Side-chain replacements in an antibody Fv against a DUF4259 domain-containing protein

The target, a DUF4259 domain-containing protein from an unclassified Nocardiopsis: MGTWGAGVFENDTAEDLLEALAPMDSGGRERLLVSVLAPAGSVDPAEALAGVALVAVGISGNPVFSGAEDHPGMENWFRRDSLVGICGIALRVLQVMENESHQYWNGWIDEDDKAEALVDVARMKSMLSGG

The starting Fv, numbered sequentially along each chain: VH: QVHLEESGGGLVKPGGSLRLSCVASGFDFSRYRMSWIRQAPGKGLEWLSYILKYPFVGSNADSMKGRFTISRDNARSSLYLQVHSLRVEDTAVYYCARRIKSPGKRSGAYDHWGQGTLVTVSS VL: QSALTQPPSASGTPGQRVTISCSGSSSDFRNYLWHWYQQLPGTAPKLLIYSDNRRPSGVPDRFSGSRSGTSASLAISGLRSEDEADYYCAATGYRNRGSVFGTGTKVTVL

Predicted starting complex, target first:
């Protein structure tokens, strides 16, 4: 199929983050992930959601999101004790982003794509809460 | 207003080197992937290289390996292309271009281009 | 692998519809996203269409894009003299970080 989905890893911003993380060692990966999830202003919402998905994948061991197959082993990119330490920050990002009034969602033109993206948001929340 | 302005082109002999610059304004340069694309006189467009918003990550087209080095300085909103071992066939207008960011989907398109800087390689 | 094939030229009279084809030779192009750029004489390229059929803000709806298989098409309806330019298709693969550009089509308004 020539059409790409609207999942959490299926956008230019998320793809750039994954491309940057893949060749890094574990220390570099952890520093970048923390930076992506930091509460400082200027955080890109698509980048932050991709960071949350990486936490969810690492904690659950389940790389369920479409696009993860391009990076085999991403569930092992981060040490579990590091992920546990930032899980609260990841959940806070989700709380902000799951609000459909957030201005990030105003930029979405196709309602079916937006609905698909929100399924991944709900999935991340379930994965982090179950974990 | 999004603006990209290239400089550093000029006349150079074969085997020479140049450093091309691109200064960005009107947007947060630090958040965008950038590329260099060139166009030989009377010819089409050729993608050369890209660099992610993460300054340590970038790549060149396979045909350019070893001759071109892309870099960026986010604090100065500037993109660079160091070109070495220039050949006559490298004569072209060199453009910097910003990769579009669109929620919901990958695109891979370039929504803003500079005016270009001419590199002429001649003996 | 290389370039995407376009006709070297196309023409029309004002008000007519002109279409430009773009085709890739590899089956891998079935999974690519397709883009179109307009280059007016002496200027830099300008994005007209991205991701097969999307228009950036400011591009009139008389420009439209479509794709089928490993091919894409740009349509210009209501042709105007200011549309006289070179037009380039481009394609971006699922795992590609760069673009493959077409050979270019010069549109002449008669």
């Amino acid at each position: 199929m020539g059409t790409w989905g609207a999942g959490v890893f299926e956008n230019d911003t998320a793809e750039d983050l994954l491309e940057a993380l893949a060749p890094m060692d574990s220390g570099g990966r952890e520093r970048l992930l923390v930076s992506v999830l930091a509460p400082a202003g200027s955080v890109d919402p698509a980048e932050a959601l991709a960071g949350v998905a990486l936490v969810a994948v690492g904690i659950s061991g389940n790389p369920v999101f479409s696009g993860a197959e391009d990076h085999p082993g991403m569930e092992n990119w981060f040490r579990r004790d590091s992920l546990v330490g930032i899980c609260g920050i990841a959940l806070r990002v989700l709380q902000v982003m799951e609000n459909e009034s957030h201005q990030y969602w105003n930029g979405w033109i196709d309602e079916d794509d937006k609905a698909e993206a929100l399924v991944d948001v709900a999935r991340m929340k379930s994965m982090l809460s179950g974990g | 207003q999004v603006h990209l302005e290239e400089s550093g082109g000029g006349l150079v002999k074969p085997g020479g080197s140049l450093r091309l610059s691109c200064v960005a304004s009107g947007f947060d340069f630090s958040r965008y992937r950038m590329s260099w694309i060139r166009q030989a006189p009377g010819k089409g467009l050729e993608w050369l290289s890209y660099i992610l918003k993460y300054p340590f990550v970038g790549s060149n087209a396979d045909s350019m390996k070893g001759r071109f080095t892309i870099s960026r300085d986010n604090a100065r909103s500037s993109l660079y292309l160091q070109v070495h071992s220039l050949r006559v066939e490298d004569t072209a207008v060199y453009y910097c271009a910003r990769r579009i960011k669109s929620p919901g989907k990958r695109s891979g398109a370039y929504d803003h281009w500079g005016q270009g800087t001419l590199v002429t390689v001649s003996s | 692998q290389s370039a995407l094939t376009q006709p070297p030229s196309a023409s029309g009279t004002p008000g007519q519809r002109v279409t430009i084809s773009c085709s890739g030779s590899s089956s891998d192009f079935r999974n690519y996203l397709w883009h179109w750029y307009q280059q007016l004489p002496g200027t830099a390229p300008k994005l007209l269409i991205y991701s097969d059929n999307r228009r950036p803000s400011g591009v009139p709806d008389r420009f439209s894009g479509s794709r089928s298989g490993t091919s894409a098409s740009l349509a210009i309806s209501g042709l105007r003299s200011e549309d006289e330019a070179d037009y380039y298709c481009a394609a971006t693969g699922y795992r590609n970080r760069g673009s493959v550009f077409g050979t270019g089509t010069k549109v002449t308004v008669l």

All structures and binding outcomes here were predicted by computation, and none was measured.

The first variant combined Y to R at heavy-chain position 50 with Y to I at heavy-chain position 54, and it was predicted to impair binding severely. In the parent, heavy-chain Y50 hydrogen-bonded to target E19, while heavy-chain Y54 lay against target D16, L17, A20 and L32 and hydrogen-bonded to E47. The variant could not be placed reliably on the target, so neither replacement could be singled out.

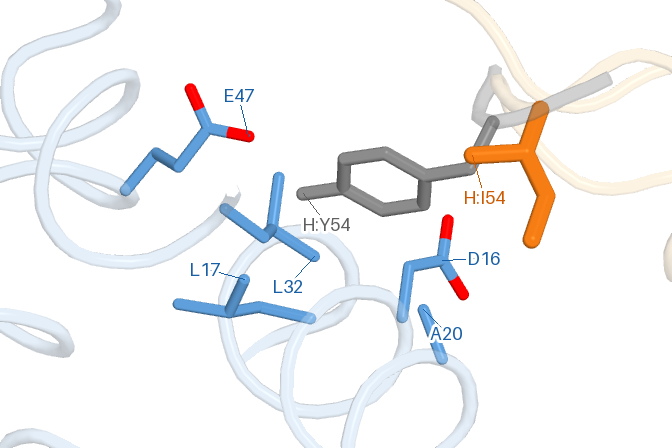
Y to I at heavy-chain position 54, overlaid on the parent's pose, with the old side chain gray, the new one orange, and target D16, L17, A20, L32 and E47 blue. Here and below, any dashes link polar atoms that lie close in one sampled model; some don't hold up in repeat predictions, and the text doesn't count them.

For K to V at heavy-chain position 105 with R to Y at light-chain position 30, the verdict was weaker predicted binding. The lysine had formed a salt bridge with target D113, whereas valine only grazed target G107. The new tyrosine reached target M1, where the arginine had held no stable contact. Heavy-chain S107 also lost its hydrogen bonds to target D12, so the cost may have arisen partly beyond the replaced residues.

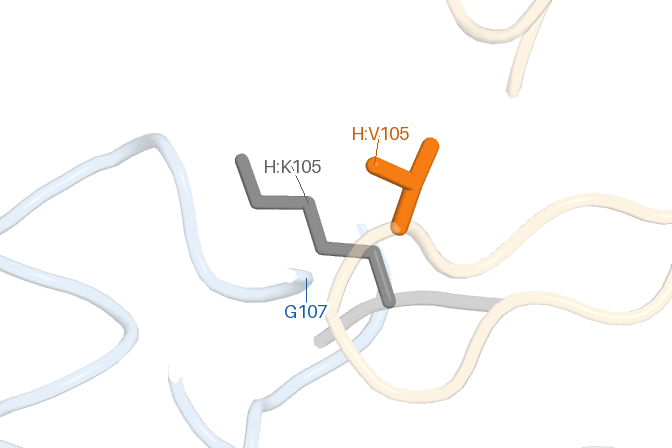
K to V at heavy-chain position 105 near target G107, with the parent overlaid on the new pose.

The variant with G to H at heavy-chain position 104 and S to T at heavy-chain position 107 was predicted to bind better than the parent. Glycine had only brushed the target, but histidine rested against target Y104, G107 and W108, hydrogen-bonding to W108 and the backbone of Y104. Threonine kept the serine's hydrogen bonds to target D12 and added packing there. A polar ring beside aromatics and an extra methyl group both plausibly filled unused space, although heavy-chain R99 lost its salt bridge to target D12. Both replacements were carried forward.

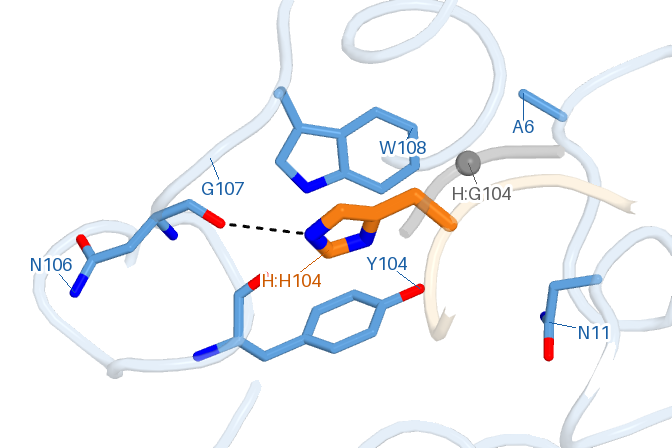
G to H at heavy-chain position 104, with target A6, N11, Y104, N106, G107 and W108.

With Y to S at heavy-chain position 54 and L to T at light-chain position 33, predicted binding got much worse. Serine was probably too small to cover the tyrosine's patch around target L17, A20 and L32, and threonine offered less hydrocarbon than the leucine that had leaned on target W4. No trustworthy pose emerged to confirm either idea.

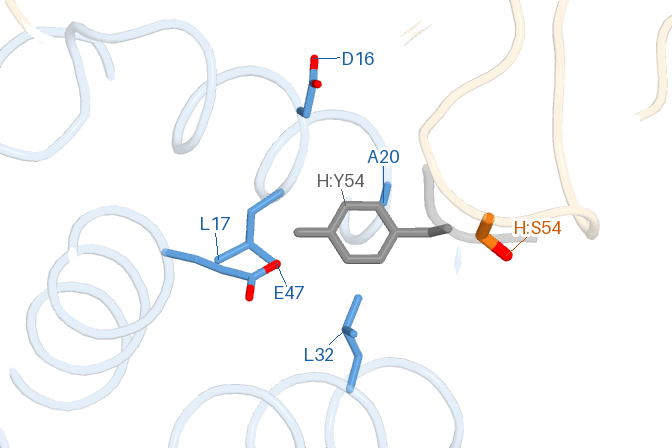
Y to S at heavy-chain position 54, overlaid on the parent's pose, with target D16, L17, A20, L32 and E47.

Modeled next were G to H at heavy-chain position 108 and D to G at light-chain position 52, which appeared to weaken binding greatly. The histidine gained a hydrogen bond to target E15 where glycine had skimmed target D12, and the light chain gave up only a faint touch on target T3. However, heavy-chain H104 lost its bond to the target backbone and heavy-chain T107 its packing against target D12. The added bulk may have disturbed the loop.

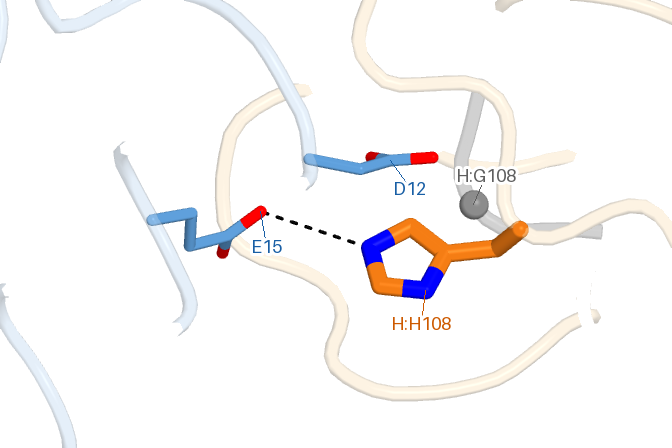
G to H at heavy-chain position 108, with target D12 and E15.

The computed verdict on L to R at heavy-chain position 52 with R to K at light-chain position 97 was much poorer binding. Leucine had spanned target D16, E19 and A20, while arginine engaged only E19, albeit with a salt bridge. The light-chain replacement lost a marginal contact with that same glutamate. Heavy-chain Y50 and Y54 both shed some packing, suggesting that a charge pair was poor compensation for a close fit along this helix.

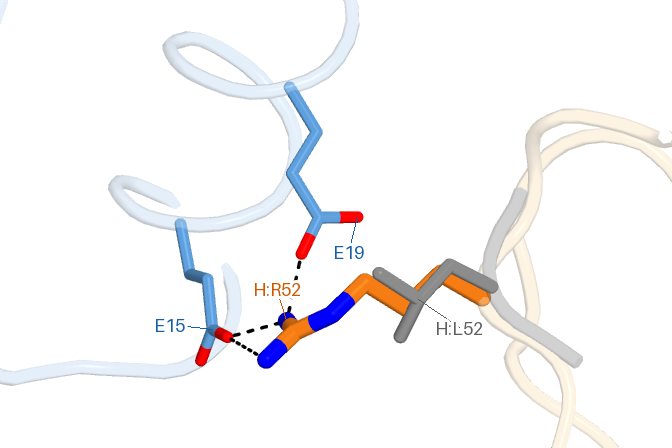
L to R at heavy-chain position 52 near target E15 and E19, with the parent overlaid on the new pose.

The variant carrying R to H at heavy-chain position 106 and G to P at light-chain position 93 performed worse than the parent in the prediction. Histidine stayed against target E10 and N11 but lost the arginine's salt bridge to target E15 and its contact with W4. Proline lost the glycine's slight touch on target W4. A shorter, mostly neutral side chain probably suited this acidic spot less well, though proline may have contributed.

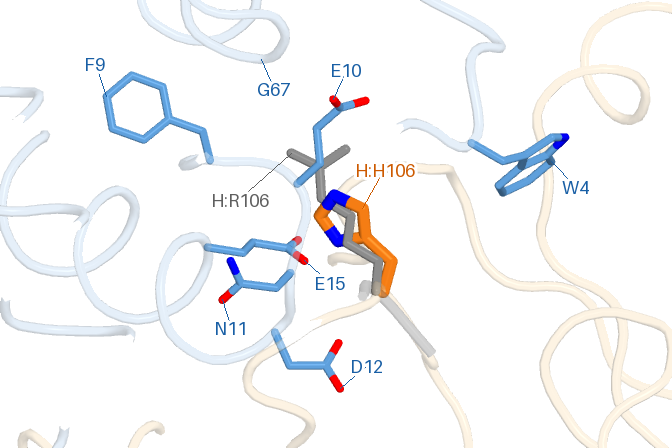
R to H at heavy-chain position 106, with target W4, F9, E10, N11, D12, E15 and G67.

When it came to Y to R at heavy-chain position 54 and Y to F at light-chain position 94, predicted binding fell sharply. The variant had no dependable placement. Judging from the parent, arginine would have brought charge onto the nonpolar patch at target L17, A20 and L32. Phenylalanine lacked the hydroxyl for the hydrogen bond that light-chain Y94 then made to target E10.

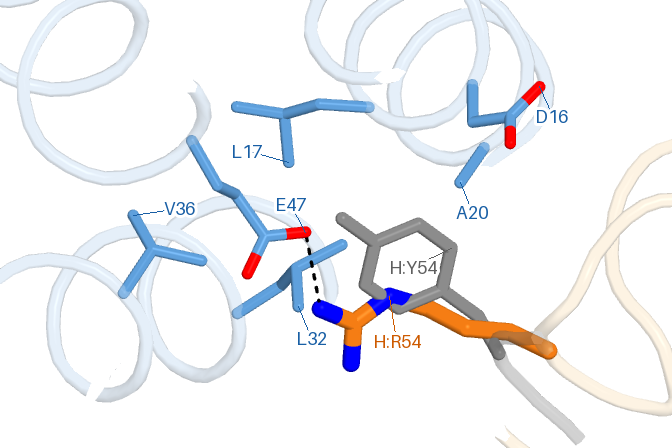
Y to R at heavy-chain position 54, with target D16, L17, A20, L32, V36 and E47.

The next model held K to I at heavy-chain position 105 and G to D at light-chain position 93, and the pair was predicted to enhance binding. Isoleucine kept the main-chain hydrogen bond to target D12 but gave up the salt bridge to target D113, which was evidently dispensable here. The aspartate made no lasting contact. Light-chain R95 gained packing against target D70, while contacts with target W4 were lost. These changes did not readily explain the gain. Both replacements entered the parent.

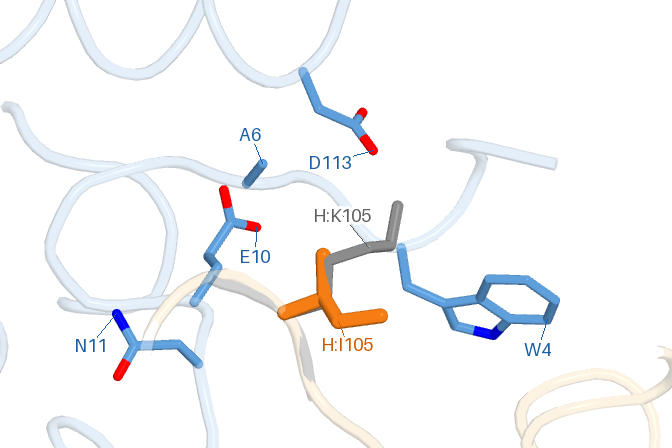
K to I at heavy-chain position 105, with target W4, A6, E10, N11 and D113.

For R to I at heavy-chain position 33 with G to L at heavy-chain position 108, the verdict was reduced binding in the model. Arginine had formed salt bridges with target D16 and E19, whereas isoleucine merely rested on D16. The leucine's backbone hydrogen-bonded to target D12, but heavy-chain T107 again lost its packing there. Lost charge pairing, crowding in the loop, or both could have been responsible.

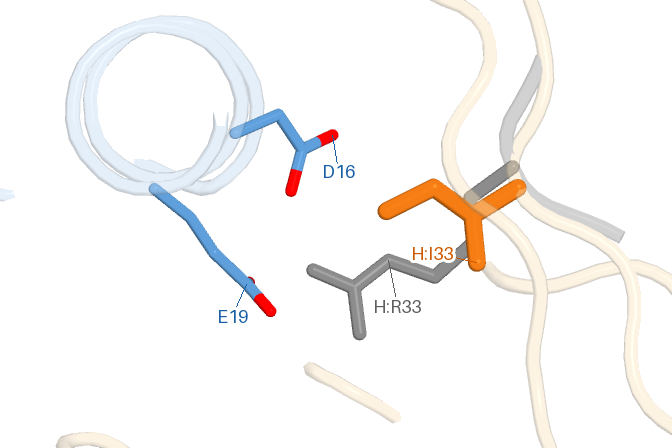
R to I at heavy-chain position 33, with target D16 and E19.

The variant with L to F at heavy-chain position 52 and Y to W at heavy-chain position 54 was predicted to bind less well than the parent. Both larger residues kept their predecessors' packing partners, but tryptophan touched target E47 without the tyrosine's hydrogen bond. Heavy-chain Y50 also lost its hold on target E19. Covering the same surface was apparently not enough without those polar contacts.

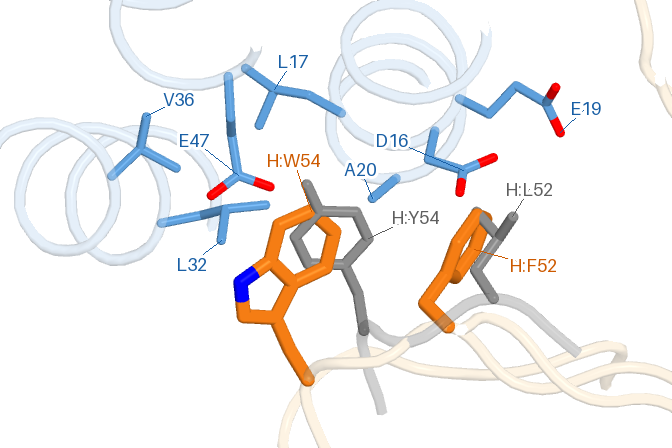
Y to W at heavy-chain position 54 and L to F at heavy-chain position 52, with target D16, L17, E19, A20, L32, V36 and E47.

With S to N at heavy-chain position 102 and N to L at light-chain position 96, predicted binding got better. The heavy-chain asparagine kept backbone hydrogen bonds to target D12, though not those the serine had made to target T13. The light-chain leucine settled against target D12 and E15 from a previously unengaged position. Acidic side chains have carbon stems that a leucine can cover, making this a plausible source of the gain, although it was not tested alone. Both replacements were kept.

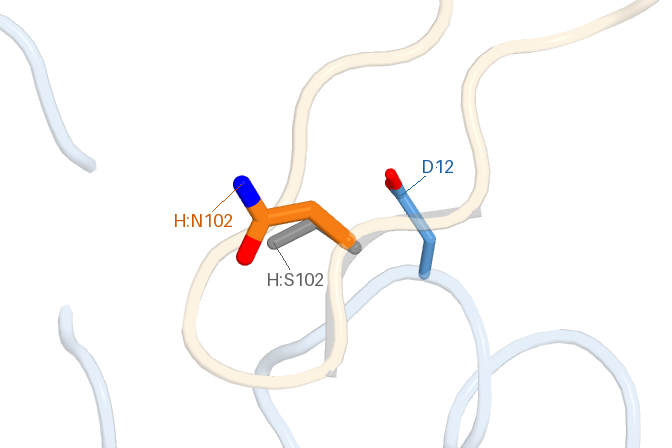
S to N at heavy-chain position 102, with target D12.

Modeling K to N at heavy-chain position 101 with Y to R at light-chain position 94 appeared to leave binding about the same. Asparagine exchanged a salt bridge to target D44 for a hydrogen bond to target T13. Arginine replaced the tyrosine's hydrogen bond to target D70 with salt bridges to E69 and D70. Gains and losses may have canceled, and the parent was retained.

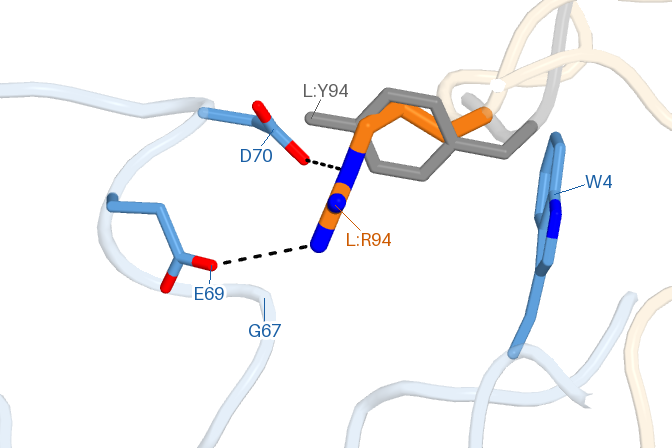
Y to R at light-chain position 94, with target W4, G67, E69 and D70.

The verdict on L to F at heavy-chain position 52 with Y to H at heavy-chain position 54 was a large drop in predicted binding. Phenylalanine now touched only target E19. Histidine touched only target A20, without the tyrosine's wider packing or its bond to target E47. Heavy-chain Y50 lost target E19, as in the other variant with this phenylalanine. The smaller histidine ring probably could not span the patch.

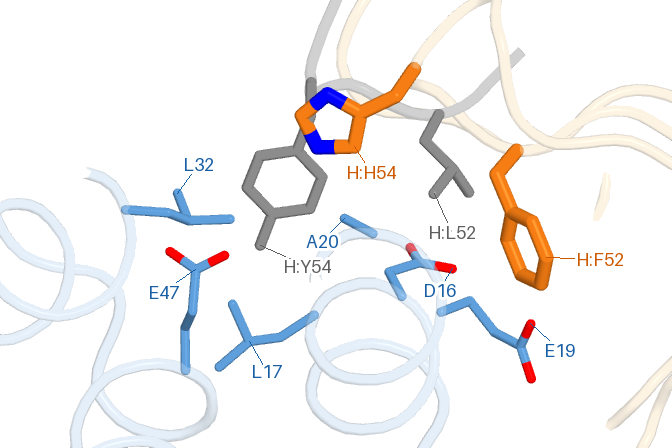
Y to H at heavy-chain position 54 and L to F at heavy-chain position 52, with target D16, L17, E19, A20, L32 and E47.

The best design carried heavy-chain N102, H104, I105 and T107 with light-chain D93 and L96, and it was predicted to bind far better than the starting Fv, with a confidently modeled interface.

Its sequence: VH: QVHLEESGGGLVKPGGSLRLSCVASGFDFSRYRMSWIRQAPGKGLEWLSYILKYPFVGSNADSMKGRFTISRDNARSSLYLQVHSLRVEDTAVYYCARRIKNPHIRTGAYDHWGQGTLVTVSS VL: QSALTQPPSASGTPGQRVTISCSGSSSDFRNYLWHWYQQLPGTAPKLLIYSDNRRPSGVPDRFSGSRSGTSASLAISGLRSEDEADYYCAATDYRLRGSVFGTGTKVTVL

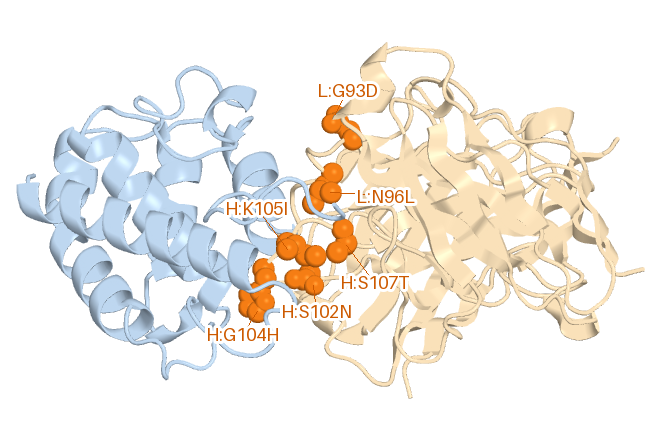
The whole final complex, with the target pale blue, the binder pale orange, and side chains that differ from the start as orange spheres.

Overall, the predictions favored close packing on this acidic target, supported by well-placed positive charges. Heavy-chain Y54 supplied a ring for target L17, A20 and L32 and a hydroxyl for E47, with heavy-chain Y50 and L52 alongside on the helix. Every variant that replaced any of these fared worse, though always with two replacements at once. Heavy-chain R33, K53 and R106 paired with target carboxylates. The backbone of the third heavy-chain loop held target D12, with threonine at position 107 adding packing and histidine at position 104 meeting target Y104 and W108. Light-chain L33 and L96 provided nonpolar contact, and light-chain Y94 and R95 engaged target D70.

The predictions disfavored variants that enlarged heavy-chain G108, removed the arginine at heavy-chain position 33 or 106, or put charge or extra bulk at heavy-chain positions 52 and 54. They favored preserving that fit and adding packing at underused positions over simply adding salt bridges.